User: The target is the STAS domain of Arabidopsis thaliana sulfate transporter 3.2: HYPQAITRSSLLILHIDGPIYFANSTYLRDRIGRWIDEEEDKLRTSGDISLQYIVLDMSAVGNIDTSGISMLEELNKILGRRELKLVIANPGAEVMKKLSKSTFIESIGKERIYLTVAEAVAAC

The starting design is a 63-residue minibinder: MKIDLSDYEVFGTRTVGGIKFFYAVDNETSDAYLAAIDKDGNAYIAAADDEDFNPEKLLEKLQ

Predicted starting complex, target first:
């Protein structure tokens, strides 16, 4: 039931519904991977351009723990090997507080954080 | 509330109508705010917490 996905030319938007904690972080990482694989297969079959961006809509993520941040770091490394860029949109106050203090921000870059999904889409 | 940006770390800057909007994280407390720089260059807190911490509504009001 989590997350939900929306596709647009060269980007895939994934809505995360709920906090990212130890209990769900492995499931979320694996589910994101499957969605990316499914979308790439569709694009290859239809002859469309490949994905370039994965946008995580974090508007419904009330909190994140250290396991969740570690998952985002791992996800960024995995996506980077596939030549995909990870983008974070609309983190709430508590999530932004925790992300700002993490090494994840150093690895992804401050320019990959956006106020809203609409702004992230416009930039990508 | 008017602020000095040297006290904050800034993320996610977006310009709408000559006004810049962004996350501002207080260097001492790590509290996160939505903040803005007006066309005159003055920086201020636009939304602090809870119901007011809504980037979509903030950007919508200025369009």
């Amino acid at each position: 039931h989590y997350p939900q996905a929306i596709t647009r030319s060269s980007l895939l938007i994934l809505h995360i519904d709920g906090p990212i904690y130890f209990a769900n972080s492995t499931y979320l990482r694996d589910r994101i991977g499957r969605w990316i694989d499914e979308e790439e297969d569709k694009l290859r079959t239809s002859g469309d351009i490949s994905l370039q961006y994965i946008v995580l809509d974090m508007s419904a993520v009330g909190n994140i723990d250290t396991s969740g941040i570690s998952m985002l770091e791992e996800l960024n490394k995995i996506l980077g090997r596939r030549e995909l860029k990870l983008v974070i949109a609309n983190p709430g106050a508590e999530v932004m507080k925790k992300l700002s203090k993490s090494t994840f921000i150093e690895s992804i870059g401050k320019e990959r954080i956006y106020l809203t999904v609409a702004e992230a889409v416009a930039a990508c | 509330m008017k602020i000095d940006l040297s006290d904050y770390e800034v993320f996610g800057t977006r310009t709408v109508g000559g006004i810049k909007f962004f996350y501002a994280v207080d260097n001492e407390t790590s509290d996160a705010y939505l903040a803005a720089i007006d066309k005159d260059g003055n920086a201020y807190i636009a939304a602090a917490d809870d119901e007011d911490f809504n980037p979509e509504k903030l950007l919508e009001k200025l369009q």

How does it sit?

Advisor: Its strands lie against the target. Binder F11 and Y23 share a hydrophobic patch around target M96 and I113, and Y23 hydrogen-bonds to the backbone of target P91. Binder E9, R14 and D31 form salt bridges with target K110, E119 and K97, respectively. All structures and outcomes here come from prediction, not measurement.

User: What does V25->N do in the binder's third strand?

Advisor: The mutant ranks lower, so the start remains the running best. Valine rests against target S100, whereas with asparagine the binder cannot be placed reliably. A polar amide may be costly to bury here.

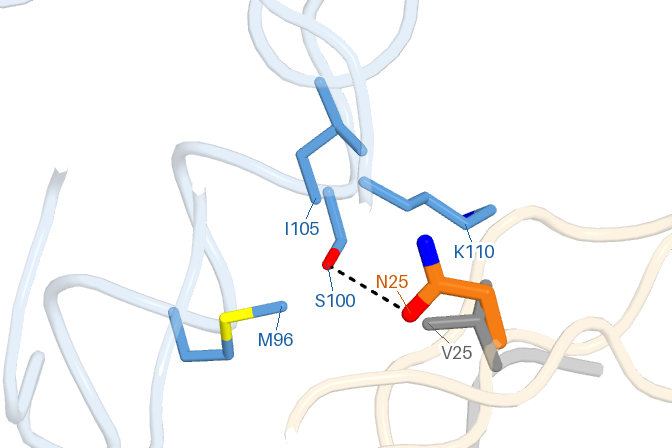
V25->N near target M96, S100, I105 and K110, with the old binder overlaid on the new, the old side chain gray, the new orange and target residues blue. Here and below, any dashes link polar atoms that lie close in one sampled model; a bond that most other predictions lack is treated as absent in the text.

User: And S30->K in strand four, with F53->W in a loop?

Advisor: Computed binding goes up, and both replacements are kept. Serine touched target K97 and K101; lysine retains K101 and adds a backbone hydrogen bond to S100. Tryptophan preserves phenylalanine's contacts with target G92 and A93, reaches M96, and hydrogen-bonds to the P91 backbone, which phenylalanine's ring cannot do. Binder D31 also switches its salt bridge to target K101. Either replacement could account for the gain.

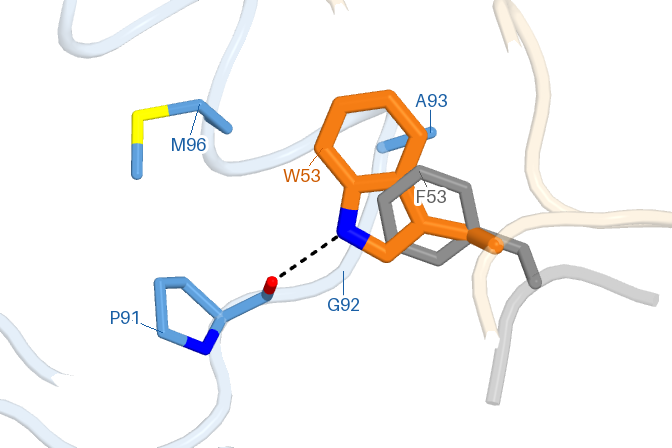
F53->W beside target P91, G92, A93 and M96.

User: What about Y23->W, V25->N and A32->Q, across strands three and four?

Advisor: This mutant scores far below the running best. Y23 fitted against target P91, M96, I113 and L115, V25 against S100, and A32 against M96 and K97; now no dependable complex emerges. The larger side chains may crowd M96, though V25->N is already unfavorable alone.

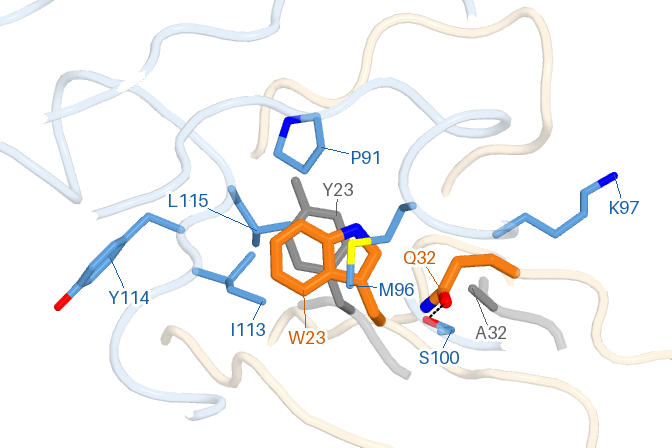
Y23->W and A32->Q among target P91, M96, K97, I113 and L115.

User: How do F22->L in strand three and the loop replacements A48->E and W53->V fare?

Advisor: Computed binding goes down sharply, and the binder's placement becomes uncertain. F22 only grazed target L115, while A48 made a backbone hydrogen bond to target K97. Valine lacks tryptophan's broad ring and its donor for target P91, a plausible cause that this mutant doesn't isolate.

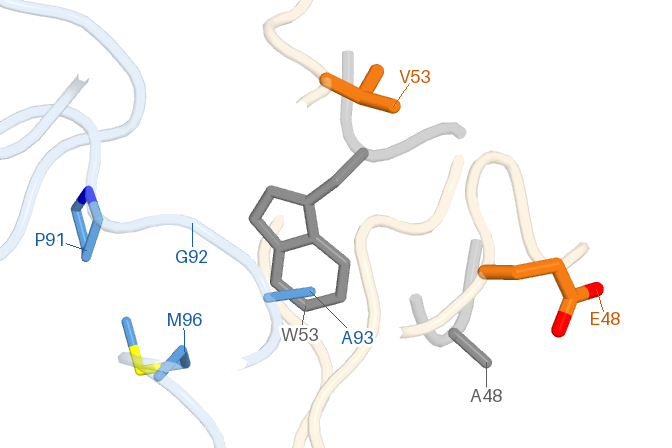
W53->V and A48->E with target P91, G92, A93 and M96.

User: And Y23->V alone?

Advisor: It is predicted to be very harmful, leaving no trustworthy arrangement of the two chains. Valine has no hydroxyl for the backbone of target P91 and is probably too short to span M96, I113 and L115 as tyrosine does.

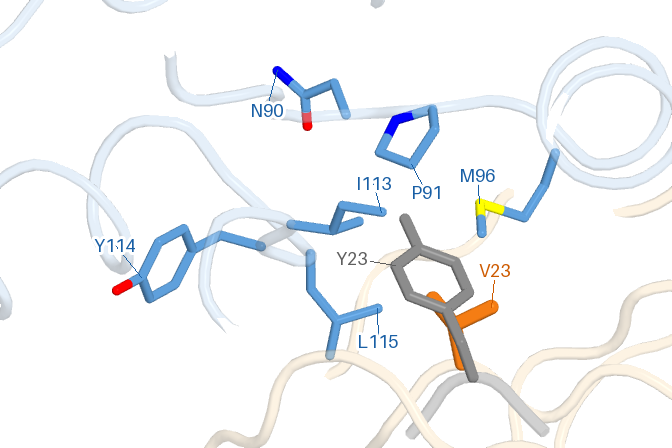
Y23->V amid target P91, M96, I113 and L115.

User: What happens with R14->Q in strand two, plus P55->I and E56->A in the helix?

Advisor: The mutant ranks higher and becomes the running best. Like arginine, glutamine lies against target T116 and E119, but it adds a hydrogen bond to T116. Neither P55 nor E56 held a lasting contact in the previous running best; I55 now meets target L115, while A56 stays unengaged. The new bond and the hydrophobic contact may both contribute.

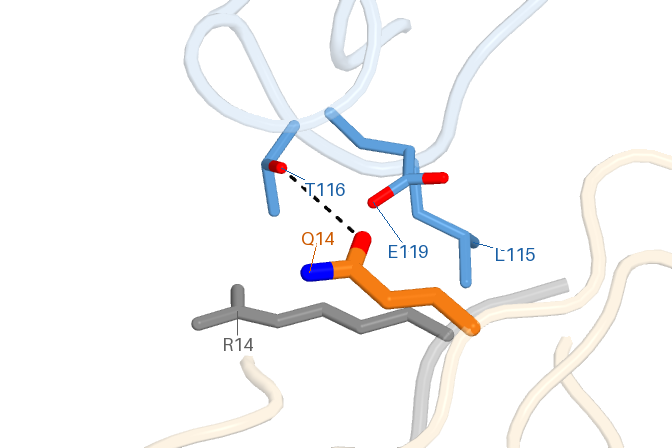
R14->Q near target L115, T116 and E119.

User: What of I45->L in strand five?

Advisor: It scores below the running best. Neither side chain consistently touches the target, yet binder Q14 loses target E119 and binder I55 loses target L115, while binder T29 gains a backbone hydrogen bond to target K101. The altered branching may shift packing within the binder.

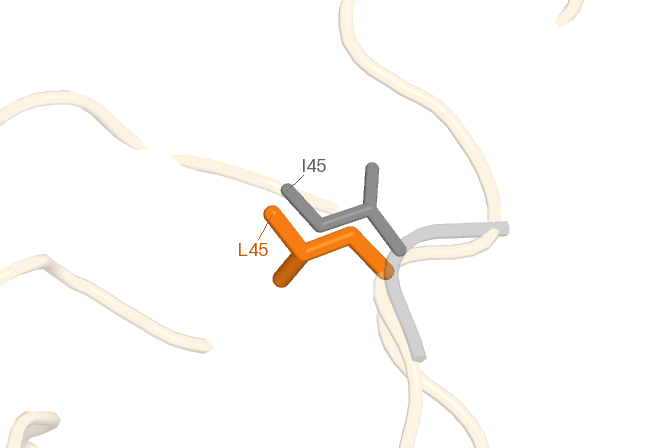
I45->L, with no target residue near enough to draw.

User: And A48->P, in a loop?

Advisor: This replacement is predicted to be helpful and is carried forward. Alanine's backbone hydrogen bond to target K97 disappears, and proline makes no persistent contact. However, binder D50 trades a hydrogen bond to the target A93 backbone for a salt bridge with K97, which binder W53 now touches too. Proline may hold the loop in a shape that suits these neighbors.

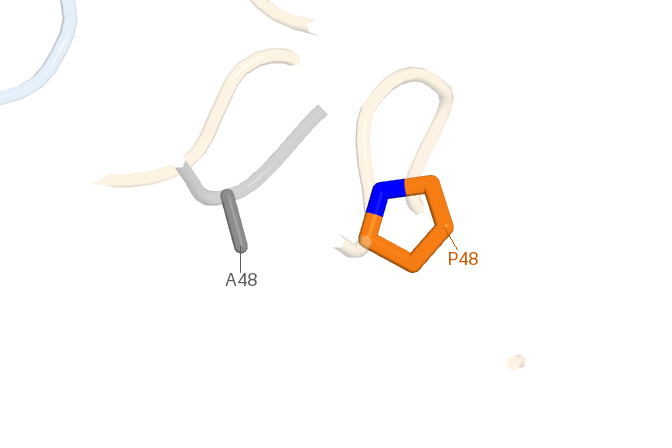
A48->P, with the old binder overlaid on the new and no target residue near enough to draw.

User: How about E9->Q in strand one, D31->E in strand four and I55->G in the helix?

Advisor: Together they rank far lower. Q9 still touches target K110 but lacks the charge for a salt bridge, whereas E31 preserves the bridge to target K101. Glycine gives up isoleucine's packing against target L115 and T116 and may loosen the helix. Binder Q14 also loses its bond to T116, so several losses could share the blame.

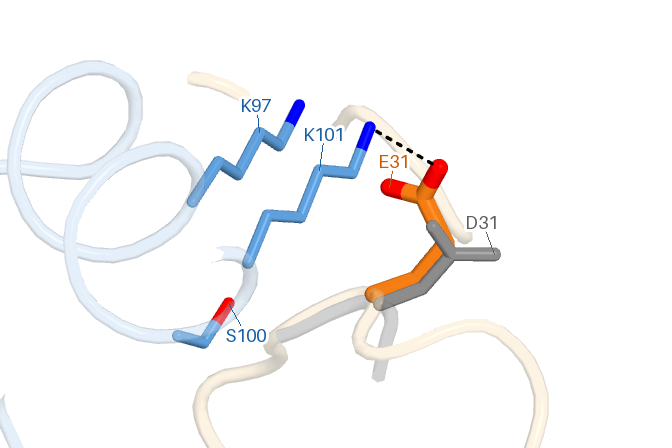
D31->E beside target K97, S100 and K101.

User: What does G12->E do in the loop after strand one?

Advisor: Computed binding goes down. Glycine skims target I113, Y114 and L115, and glutamate only brushes E111 and L115. Despite some gains elsewhere, binder Y23 loses target I113, and binder V25 and K30 lose their respective packing and hydrogen bond with target S100. A side chain here may nudge the sheet out of position.

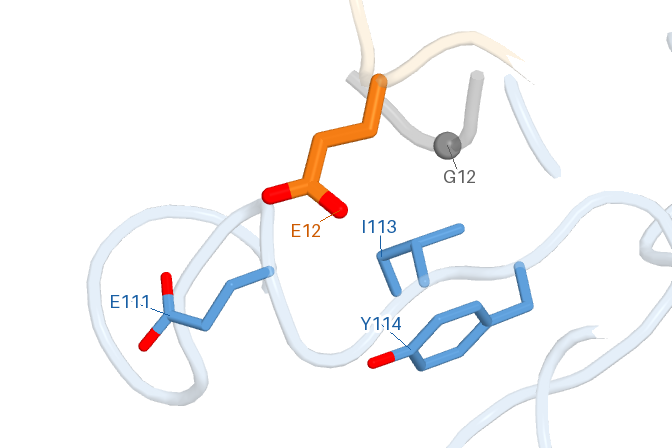
G12->E near target E111, I113 and Y114.

User: And the strand replacements F11->M, F22->V and V25->N?

Advisor: The combination is predicted to be strongly harmful, with no clear docking arrangement. F11 nestled among target M96, I105, K110 and I113, and flexible methionine may fill that space less well than a ring. Its effect can't be separated from those of V25->N, by target S100, or F22->V, by target L115.

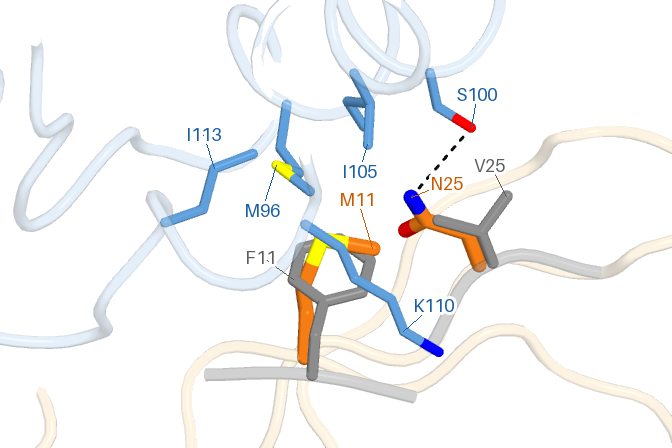
F11->M and V25->N with target M96, S100, I105, K110 and I113.

User: What about F22->M with D31->W?

Advisor: That mutant ranks lower than the running best. Methionine, like phenylalanine, scarcely reaches target L115. Tryptophan lies along target K97 and K101 but forfeits the salt bridge, while binder F11 loses target I105 and binder Q14 its bond to target T116. Extra packing seems not to repay those losses, though neither replacement is tested alone.

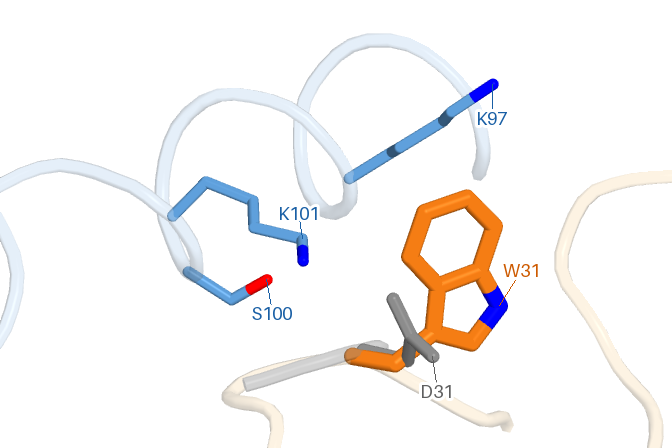
D31->W beside target K97, S100 and K101.

User: And F21->V, in strand three?

Advisor: It scores above the running best and takes its place. Phenylalanine made only glancing contact with target L115, whereas valine sits against it. A compact, beta-branched side chain suits a strand and may let the surfaces fit more closely.

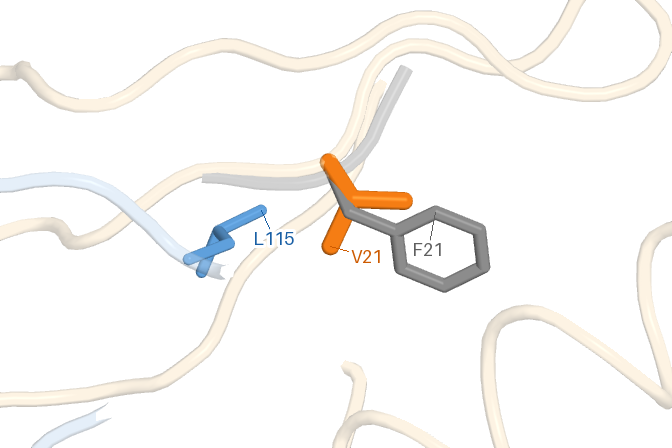
F21->V next to target L115.

User: What does G12->V do?

Advisor: Computed binding goes down steeply, so glycine stays. Where glycine lightly met target I113, Y114 and L115, valine leaves the complex unresolved. Since glutamate also ranks lower, this loop probably needs glycine's small size or backbone freedom.

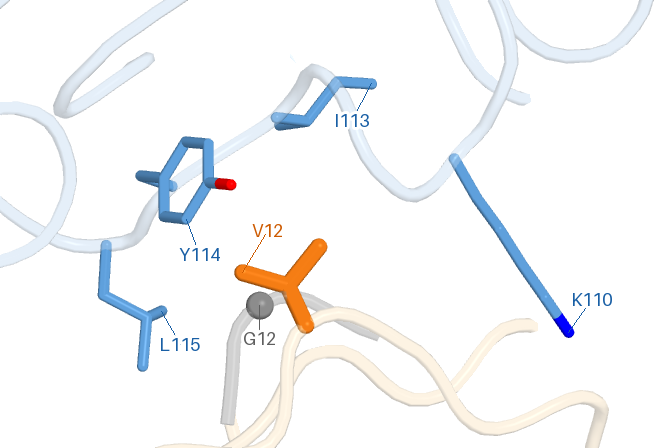
G12->V near target K110, I113, Y114 and L115.

User: Which design is best overall?

Advisor: The one carrying R14->Q, F21->V, S30->K, A48->P, F53->W, P55->I and E56->A, which ranks far higher than the start and has a confidently predicted interface.

Its sequence is: MKIDLSDYEVFGTQTVGGIKVFYAVDNETKDAYLAAIDKDGNAYIAAPDDEDWNIAKLLEKLQ

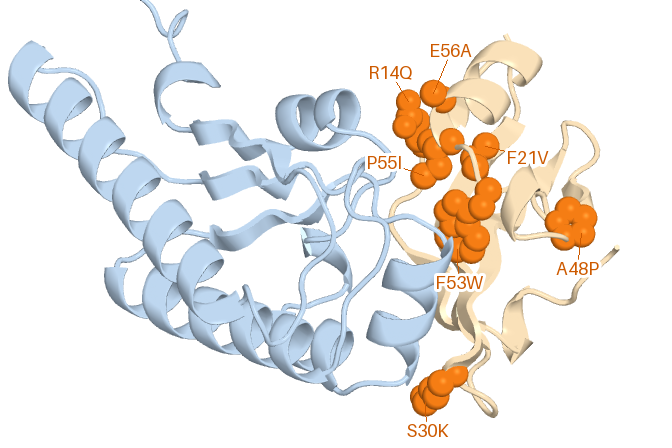
The whole final complex, with the target pale blue, the binder pale orange and side chains that differ from the start as orange spheres.

User: What does this target want from a binder?

Advisor: The predictions favor aromatic rings at binder positions 11, 23 and 53 around target M96, with Y23 also bonding to the target P91 backbone. Of these, only position 23 is probed alone. Aliphatic V21 and I55 cover target L115, V25 meets target S100, and small A32 fits against target M96 and K97.

Around that core, they favor acidic side chains at binder positions 9, 31 and 50, facing target K110, K101 and K97, although D50 also lies near the like-charged target E94. Binder Q14 hydrogen-bonds to target T116, and K30 makes a backbone bond to target S100. In the binder's loops, glycine is preferred at 12 and proline at 48.

They argue against glutamate or valine at 12, valine at 23, asparagine at 25 and leucine at 45. Less certainly, since the evidence comes from combined replacements, they also disfavor removing the rings at 11 and 53 or the charges at 9 and 31.